The target is a four-helix bundle protein from the Patescibacteria group, and the site poses a problem of mixed chemistry. Its helices expose glutamates, lysines and amide side chains among scattered nonpolar groups, so a binder has to cover the greasy patches while leaving the polar groups with partners or access to water.

Target sequence: MKKIFRFREWPVYQEALNFRNWVIENIVPLIPEEERYELTSQLKRALNSIILNIAEGAYRISDKDFAHFLNNSVTSLNEAVACFDICLKDKYINKNLHAEAITLSNNLAKQLIAFHKSLMR

Starting minibinder, 65 residues: QETIAELAERMAGEDLESPNDFLELNEEIAAVPDASEATRRNGRRLAAWYRRFIAANGIPERPRR

Structure prediction before any mutation:
């Protein structure tokens, strides 16, 4: 029997939620208040978009359509990575915390890419 | 043992495809010596989740929709 909202059990969905929580707890508080409606807003929007595209793709009938939404999640993750690079450049975060953010970003990216590849086979 | 910077660099080039691969990676993150406790805890939480996922589902070729 098909379970309603099964996407909530997917590894990629859980990784995306966990990634967002880590960024909200560990990066966002270090971004200055003057960035509230600029860099901080852009980063939060990107984090939410990763998750929402996974969920939206889940109900698509065709695997190709679903893969399109997974591509959107990857694009949003790239945007978050760019935000981390800006944080490093402007010295809001140090090199070690940046490397942590990149490691977690790579983990999620690999999960998204692997899932996308499985749909196109 | 890899530093967090070395792990980030290595991951840029790796293909990871199975739940076992991601379990191992999150166990590595949990053990990276120069990472923050928050990051190591993140790795432990996800590794625990992958262990439960694999126990319940085996190693599926793709998630069940």
């Amino acid at each position: 029997m098909k379970k309603i909202f099964r996407f909530r059990e997917w590894p990629v969905y859980q990784e995306a939620l966990n990634f967002r929580n880590w960024v909200i707890e560990n990066i966002v508080p270090l971004i200055p208040e003057e960035e509230r409606y600029e860099l901080t807003s852009q980063l939060k929007r990107a984090l939410n978009s990763i998750i929402l595209n996974i969920a939206e793709g889940a109900y698509r009938i065709s695997d190709k359509d679903f893969a399109h939404f997974l591509n959107n999640s990857v694009t949003s993750l790239n945007e978050a990575v760019a935000c981390f690079d800006i944080c490093l450049k402007d010295k809001y975060i140090n090199k070690n915390l940046h490397a942590e953010a990149i490691t977690l970003s790579n983990n999620l990216a690999k999960q998204l890419i692997a899932f996308h590849k499985s749909l196109m086979r | 043992q890899e530093t967090i910077a070395e792990l980030a660099e290595r991951m840029a080039g790796e293909d990871l495809e199975s739940p076992n691969d991601f379990l191992e990676l999150n166990e590595e993150i949990a053990a990276v010596p120069d990472a923050s406790e928050a990051t190591r805890r993140n790795g432990r939480r996800l590794a625990a989740w992958y262990r439960r996922f694999i126990a319940a589902n085996g190693i599926p070729e793709r998630p069940r929709r």

All structures and outcomes here come from a structure prediction model, and real binding may differ. Each variant is made from, and compared with, the best design so far, called the reference. Mutations are always in the binder.

## Variant 1: Phe22Asp

Phe22Asp scores below the starting design, which remains the reference. Phe22, on binder helix 2, rests against target Lys110 and Gln111, and with aspartate the model cannot place the binder reliably. A short carboxylate probably cannot replace a broad ring lying along those side chains, even near a lysine.

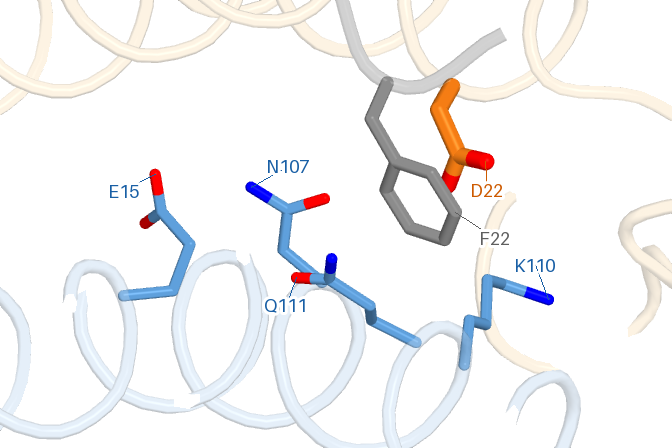
Phe22Asp beside target Glu15, Asn107, Lys110 and Gln111, with the old side chain gray, the new one orange and target residues blue. Dashes in these pictures mark polar contacts in a single prediction; the discussion ignores those that don't recur across predictions.

## Variant 2: Phe22Tyr and Asp34Phe

Phe22Tyr with Asp34Phe is strongly disfavored by the calculation. One mutation adds a hydroxyl to the ring against target Lys110 and Gln111. The other puts an aromatic group on a loop residue whose backbone hydrogen-bonds to target Asn96. No dependable complex emerges, and their effects cannot be separated.

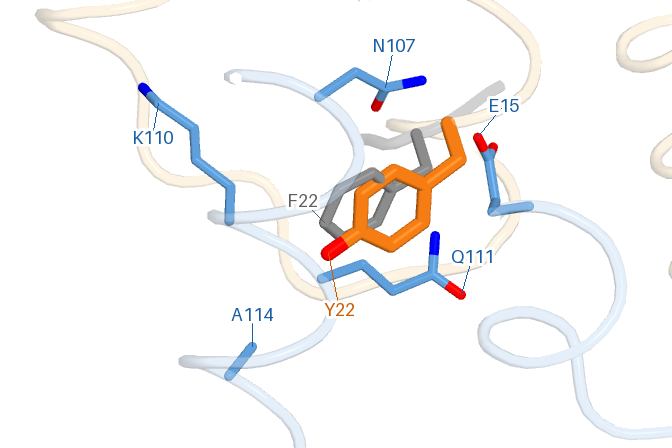
Phe22Tyr near target Lys110, Gln111 and Ala114.

## Variant 3: Asp15Tyr

Asp15Tyr leaves the prediction essentially unchanged and is not kept. The loop aspartate only grazes target Lys110 and Lys117, whereas tyrosine lies against Lys117. The added packing may simply offset the loss of a negative charge near the lysines.

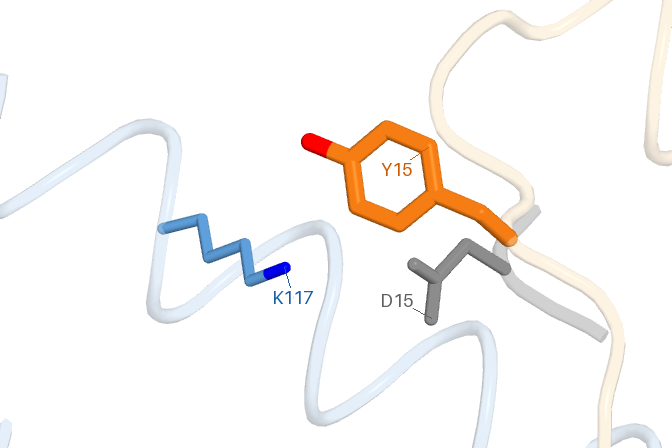
Asp15Tyr next to target Lys117.

## Variant 4: Ile4Leu and Asn26Met

Ile4Leu and Asn26Met together give a large predicted loss. In the reference, Ile4 of helix 1 fits against target Ala99, Glu100 and Thr103, while Asn26 of helix 2 hydrogen-bonds to target Asn107. The variant's placement is uncertain, so the altered branching, the longer nonpolar methionine or both could be responsible.

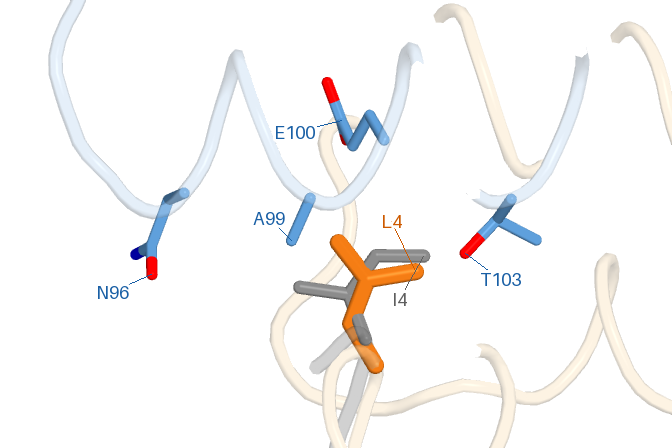
Ile4Leu among target Asn96, Ala99, Glu100 and Thr103.

## Variant 5: Trp49Lys and Phe53Asn

For Trp49Lys with Phe53Asn, the predicted effect is negative. Both original rings, on helix 3, cover target Pro11, and Trp49 also meets target Glu9, Trp10 and Gln14. The polar replacements yield no reliable arrangement, plausibly because proline is better served by flat aromatic faces.

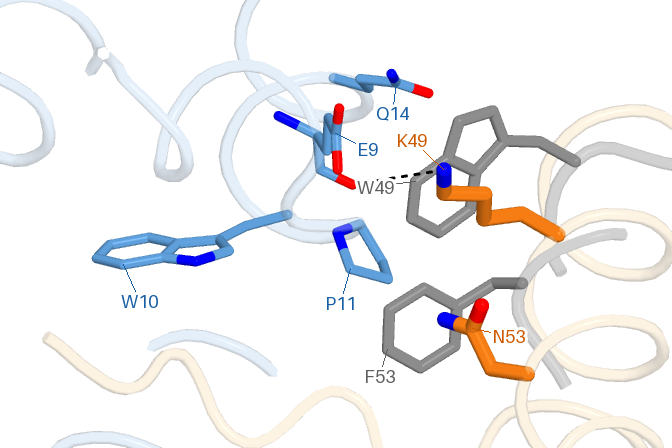
Trp49Lys and Phe53Asn around target Glu9, Trp10, Pro11 and Gln14.

## Variant 6: Leu46Ser

Leu46Ser brings a large predicted gain and becomes the reference. On helix 3, leucine presses a nonpolar group against target Glu15 and Asn18, whereas serine hydrogen-bonds to Glu15. A small hydroxyl probably suits that carboxylate better. Binder Tyr50 meanwhile leaves target Glu15 and settles against target Gln111, and binder Glu17 loses its salt bridge to target Arg121.

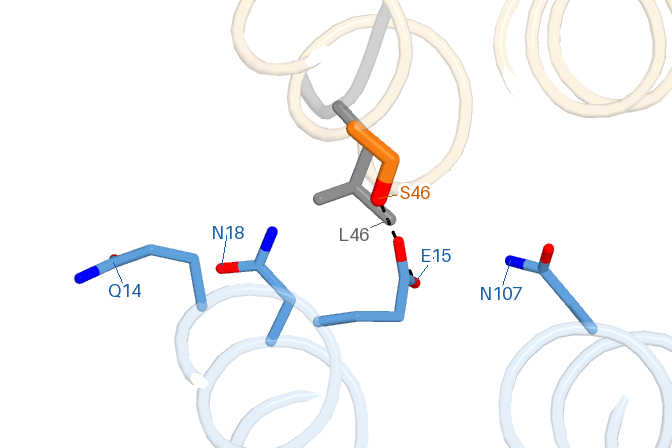
Leu46Ser facing target Gln14, Glu15 and Asn18.

## Variant 7: Ile29Val

Ile29Val scores far below the new reference. Ile29, on helix 2, sits against target Thr103, Leu104 and Asn107, while valine, one carbon smaller, hardly reaches the latter two. Binder Asn42 also loses its hydrogen bond to the backbone of target Asn18. Contacts gained elsewhere apparently cannot make up for an underfilled patch.

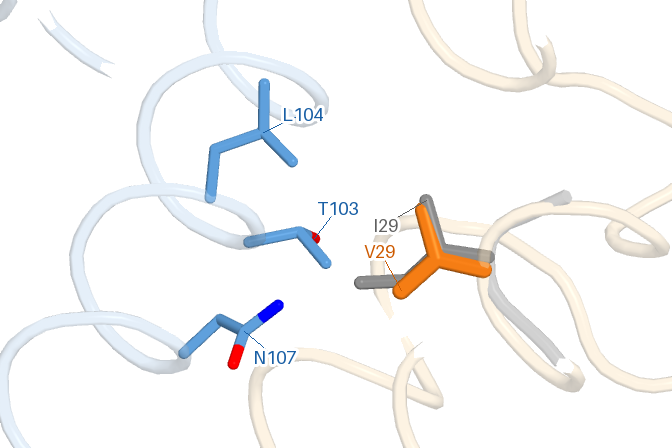
Ile29Val opposite target Thr103, Leu104 and Asn107.

## Variant 8: Leu25Ile

The calculation favors Leu25Ile, and it is carried forward. Leucine on helix 2 leans on target Asn107, which isoleucine only brushes in this model. A backbone hydrogen bond to target Lys110 passes from binder Met11 to Ala12, and Met11 leaves target Thr103. Helix 1 may be settling differently, but the contacts do not clearly explain the gain.

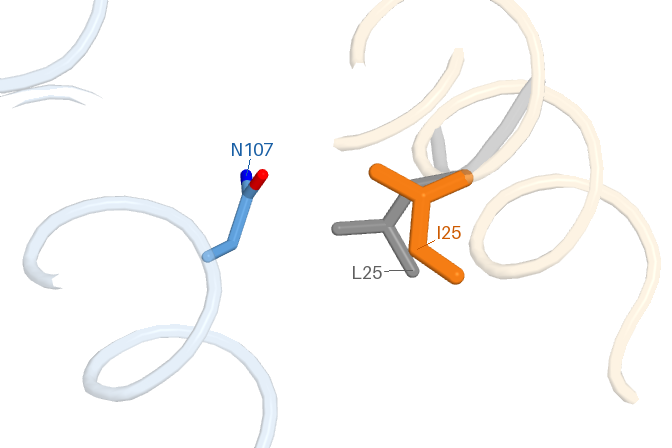
Leu25Ile beside target Asn107.

## Variant 9: Ile29Leu and Asn42Asp

The predicted effect of Ile29Leu with Asn42Asp is strongly negative. Leucine keeps only faint contact with target Thr103, Leu104 and Asn107. On helix 3, Asn42 bonds to the backbone of target Asn18 and touches target Leu104, while aspartate instead puts negative charge near target Glu15. Looser packing and repulsion may both contribute.

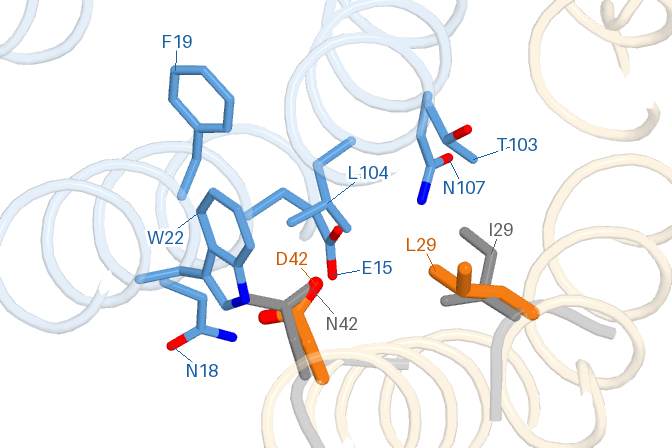
Asn42Asp and Ile29Leu with target Glu15, Asn18, Thr103, Leu104 and Asn107.

## Variant 10: Ala8Ile and Asn26Gly

Ala8Ile plus Asn26Gly scores below the reference. Ala8, on helix 1, nestles against target Ile102 and Thr103, with its backbone bonded to target Asn106. Isoleucine adds contact with target Ala99 but loses that bond. Glycine gives up the bond to target Asn107 and may loosen helix 2, so either mutation could be at fault.

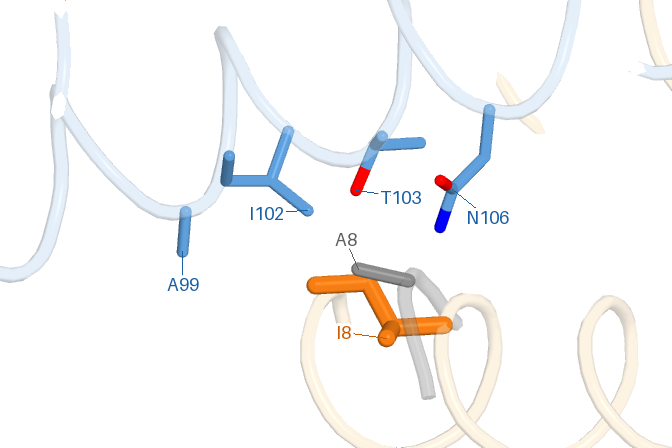
Ala8Ile near target Ala99, Ile102, Thr103 and Asn106.

## Variant 11: Ala12Asp and Ala38Gly

Combining Ala12Asp and Ala38Gly produces a large predicted loss. Ala12 on helix 1 offers its backbone to target Lys110, and Ala38 on helix 3 skims target Trp22 and Asn26. The model finds no convincing placement for the variant. Both replacements form helices less readily than alanine, which is one possible cause.

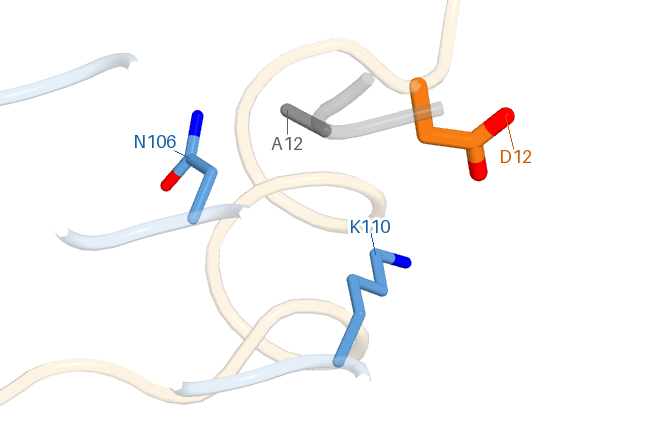
Ala12Asp, laid onto the earlier design's pose, near target Asn106 and Lys110.

## Variant 12: Phe22Glu

Phe22Glu is heavily disfavored by the calculation. The reference ring spans target Lys110, Gln111 and Ala114, and glutamate leaves the binder without a well-defined position. As with aspartate, an acid seems unable to substitute for nonpolar surface here, despite its longer reach.

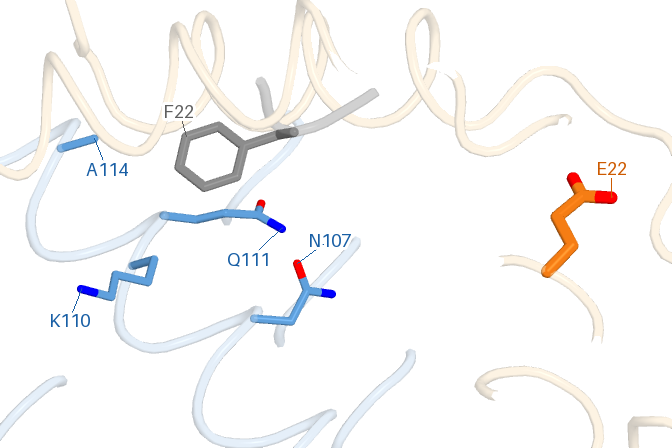
Phe22Glu, superimposed on the earlier design's pose, with target Lys110, Gln111 and Ala114.

## Variant 13: Ala8Val

Ala8Val alone scores far below the reference. Valine touches target Ala99 and Thr103 but gives up target Ile102 and the backbone bond to target Asn106. Binder Ile4 and Ala12 lose their backbone bonds to the target too, although Met11 gains one. The branched side chain probably wedges helix 1 out of place.

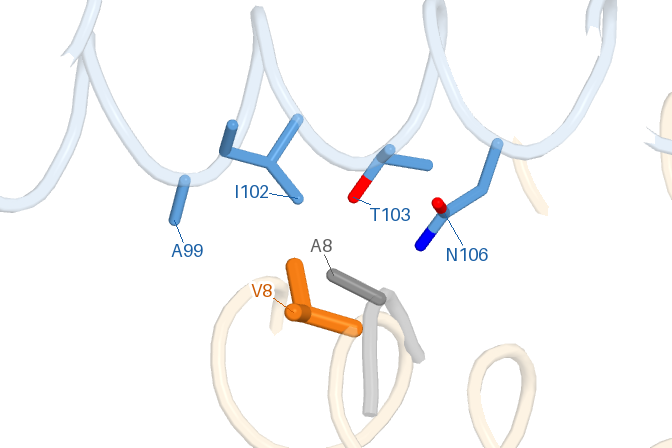
Ala8Val against target Ala99, Ile102, Thr103 and Asn106.

## Variant 14: Ala8Lys

With Ala8Lys, the predicted loss is large. Where alanine fits closely against target Ile102 and Thr103, lysine yields no trustworthy complex. Together with the valine and isoleucine variants, this suggests too little room for a bigger side chain, charged or not.

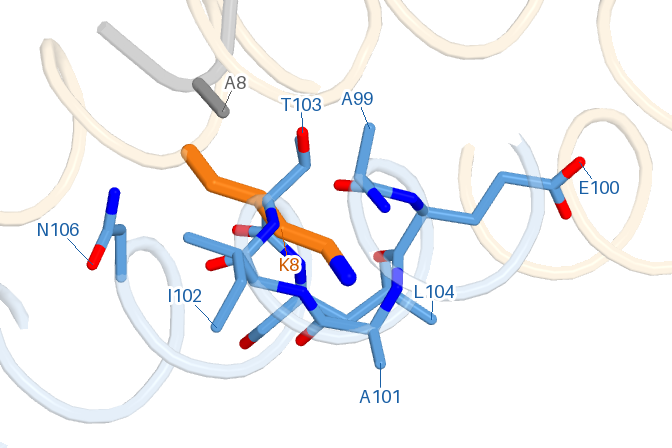
Ala8Lys, laid onto the earlier design's pose, beside target Ala99, Ile102, Thr103 and Asn106.

## Variant 15: Met11Ile and Asn26Ser

Met11Ile with Asn26Ser has a positive predicted effect, and both enter the reference. Isoleucine on helix 1 preserves methionine's packing against target Asn106 and Asn107, while serine trades the hydrogen bond to Asn107 for a light touch. Binder Asn42 and Ser46 gain hydrogen bonds to target Asn18. The benefit may be indirect, and this comparison cannot assign it to either mutation.

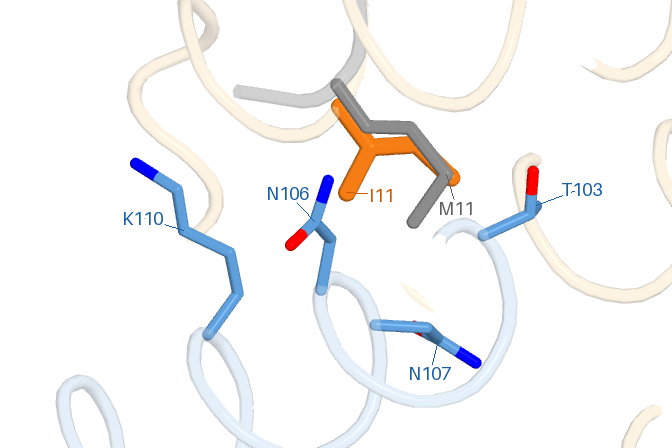
Met11Ile among target Thr103, Asn106, Asn107 and Lys110.

## Variant 16: Glu17Ser

Glu17Ser scores about level with the reference and is not adopted. The loop loses its salt bridge to target Lys117, and serine just grazes target Ala114. That bridge may be worth little in water, or a new hydrogen bond from binder Asn42 to target Asn18 may compensate.

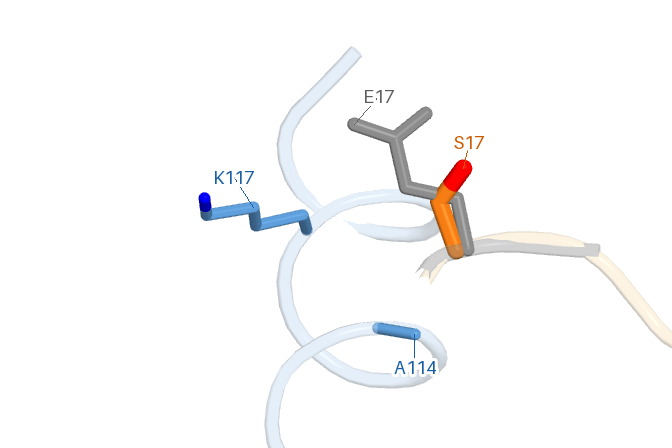
Glu17Ser near target Ala114 and Lys117.

## Variant 17: Ile11Met

Ile11Met, which restores methionine while keeping Ser26, is disfavored by the calculation, so Ile11 stays. Both side chains meet target Asn106 and Asn107, and methionine even adds target Thr103, so the contacts do not explain the loss. The variant does isolate a preference for isoleucine, perhaps because it has less flexibility to surrender on binding.

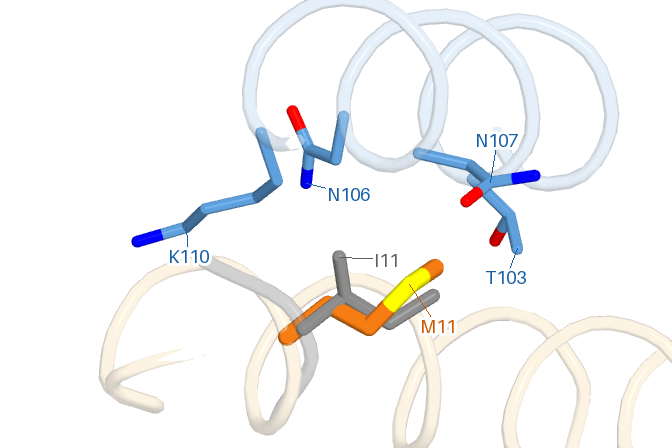
Ile11Met alongside target Thr103, Asn106, Asn107 and Lys110.

## Variant 18: Ala35Lys and Arg45His

Ala35Lys and Arg45His together have a strongly negative predicted effect. Loop residue Ala35 tucks against target Glu100, while Arg45 on helix 3 scarcely reaches target Asn18. The variant cannot be placed with confidence. Lysine may crowd the loop despite its complementary charge, but histidine's share is unknown.

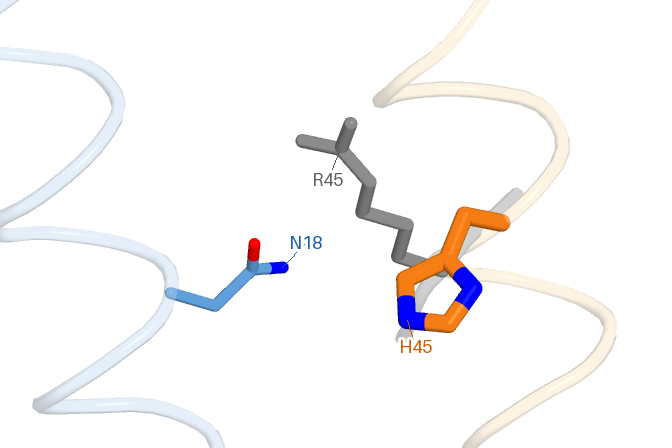
Arg45His, overlaid on the earlier design's pose, near target Asn18.

## Variant 19: Arg45Asn

Arg45Asn makes no appreciable predicted difference, and the reference stands. Both side chains have only marginal contact with target Asn18. Arginine therefore looks dispensable, which points toward Ala35Lys in the previous variant without clearing histidine.

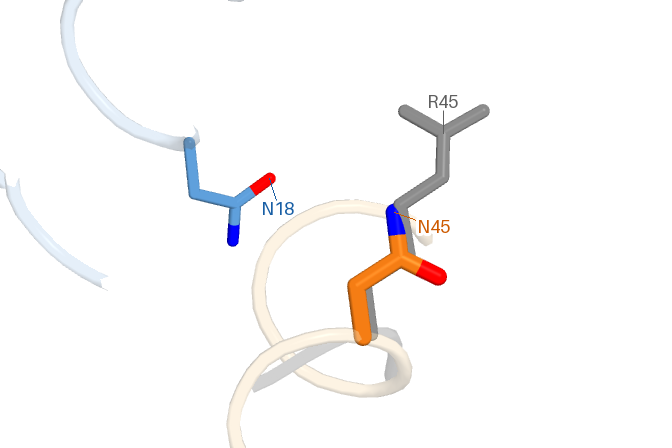
Arg45Asn next to target Asn18.

## The final design

The best design is variant 15, which carries Met11Ile, Leu25Ile, Asn26Ser and Leu46Ser. It scores far above the start, and its interface is predicted with confidence.

Final sequence: QETIAELAERIAGEDLESPNDFLEISEEIAAVPDASEATRRNGRRSAAWYRRFIAANGIPERPRR

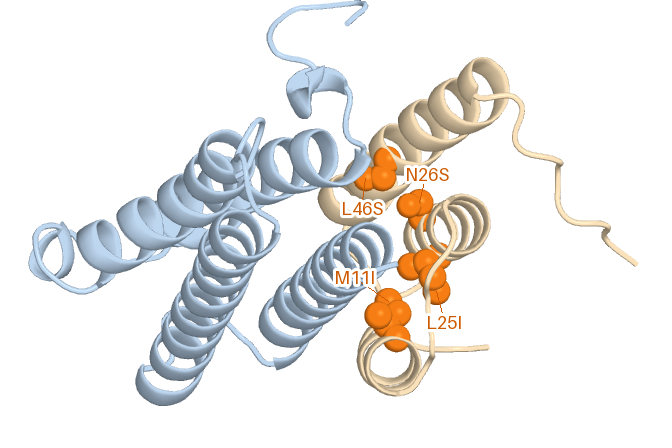
The final complex, with the target pale blue, the binder pale orange and the side chains that differ from the start as orange spheres.

## What the predictions favor

Along the target helix from Ala99 to Ala114, the predictions favor closely fitted nonpolar side chains. The binder does best with a small alanine at position 8, isoleucine at 11, 25 and 29, and phenylalanine at 22, with Ile4 and Leu7 adding modelled packing on target Thr103.

Helix 3 meets more polar chemistry. A small hydrogen-bonding serine is favored at binder position 46, facing target Glu15 and Asn18. In the model, neutral Asn42 also bonds to target Asn18, and binder Ser36 and Thr39 engage target Glu100. The binder's aromatic Trp49, Tyr50 and Phe53 cover target Pro11. Binder positions 15, 17 and 45 each tolerate the single mutation tried.

The calculation argues against bulk at position 8, a smaller side chain at 29 and acids at 22. Paired mutations suggest, less firmly, avoiding negative charge at 42, lysine at 35, polar replacements at 49 and 53, and poor helix formers at 12 and 38.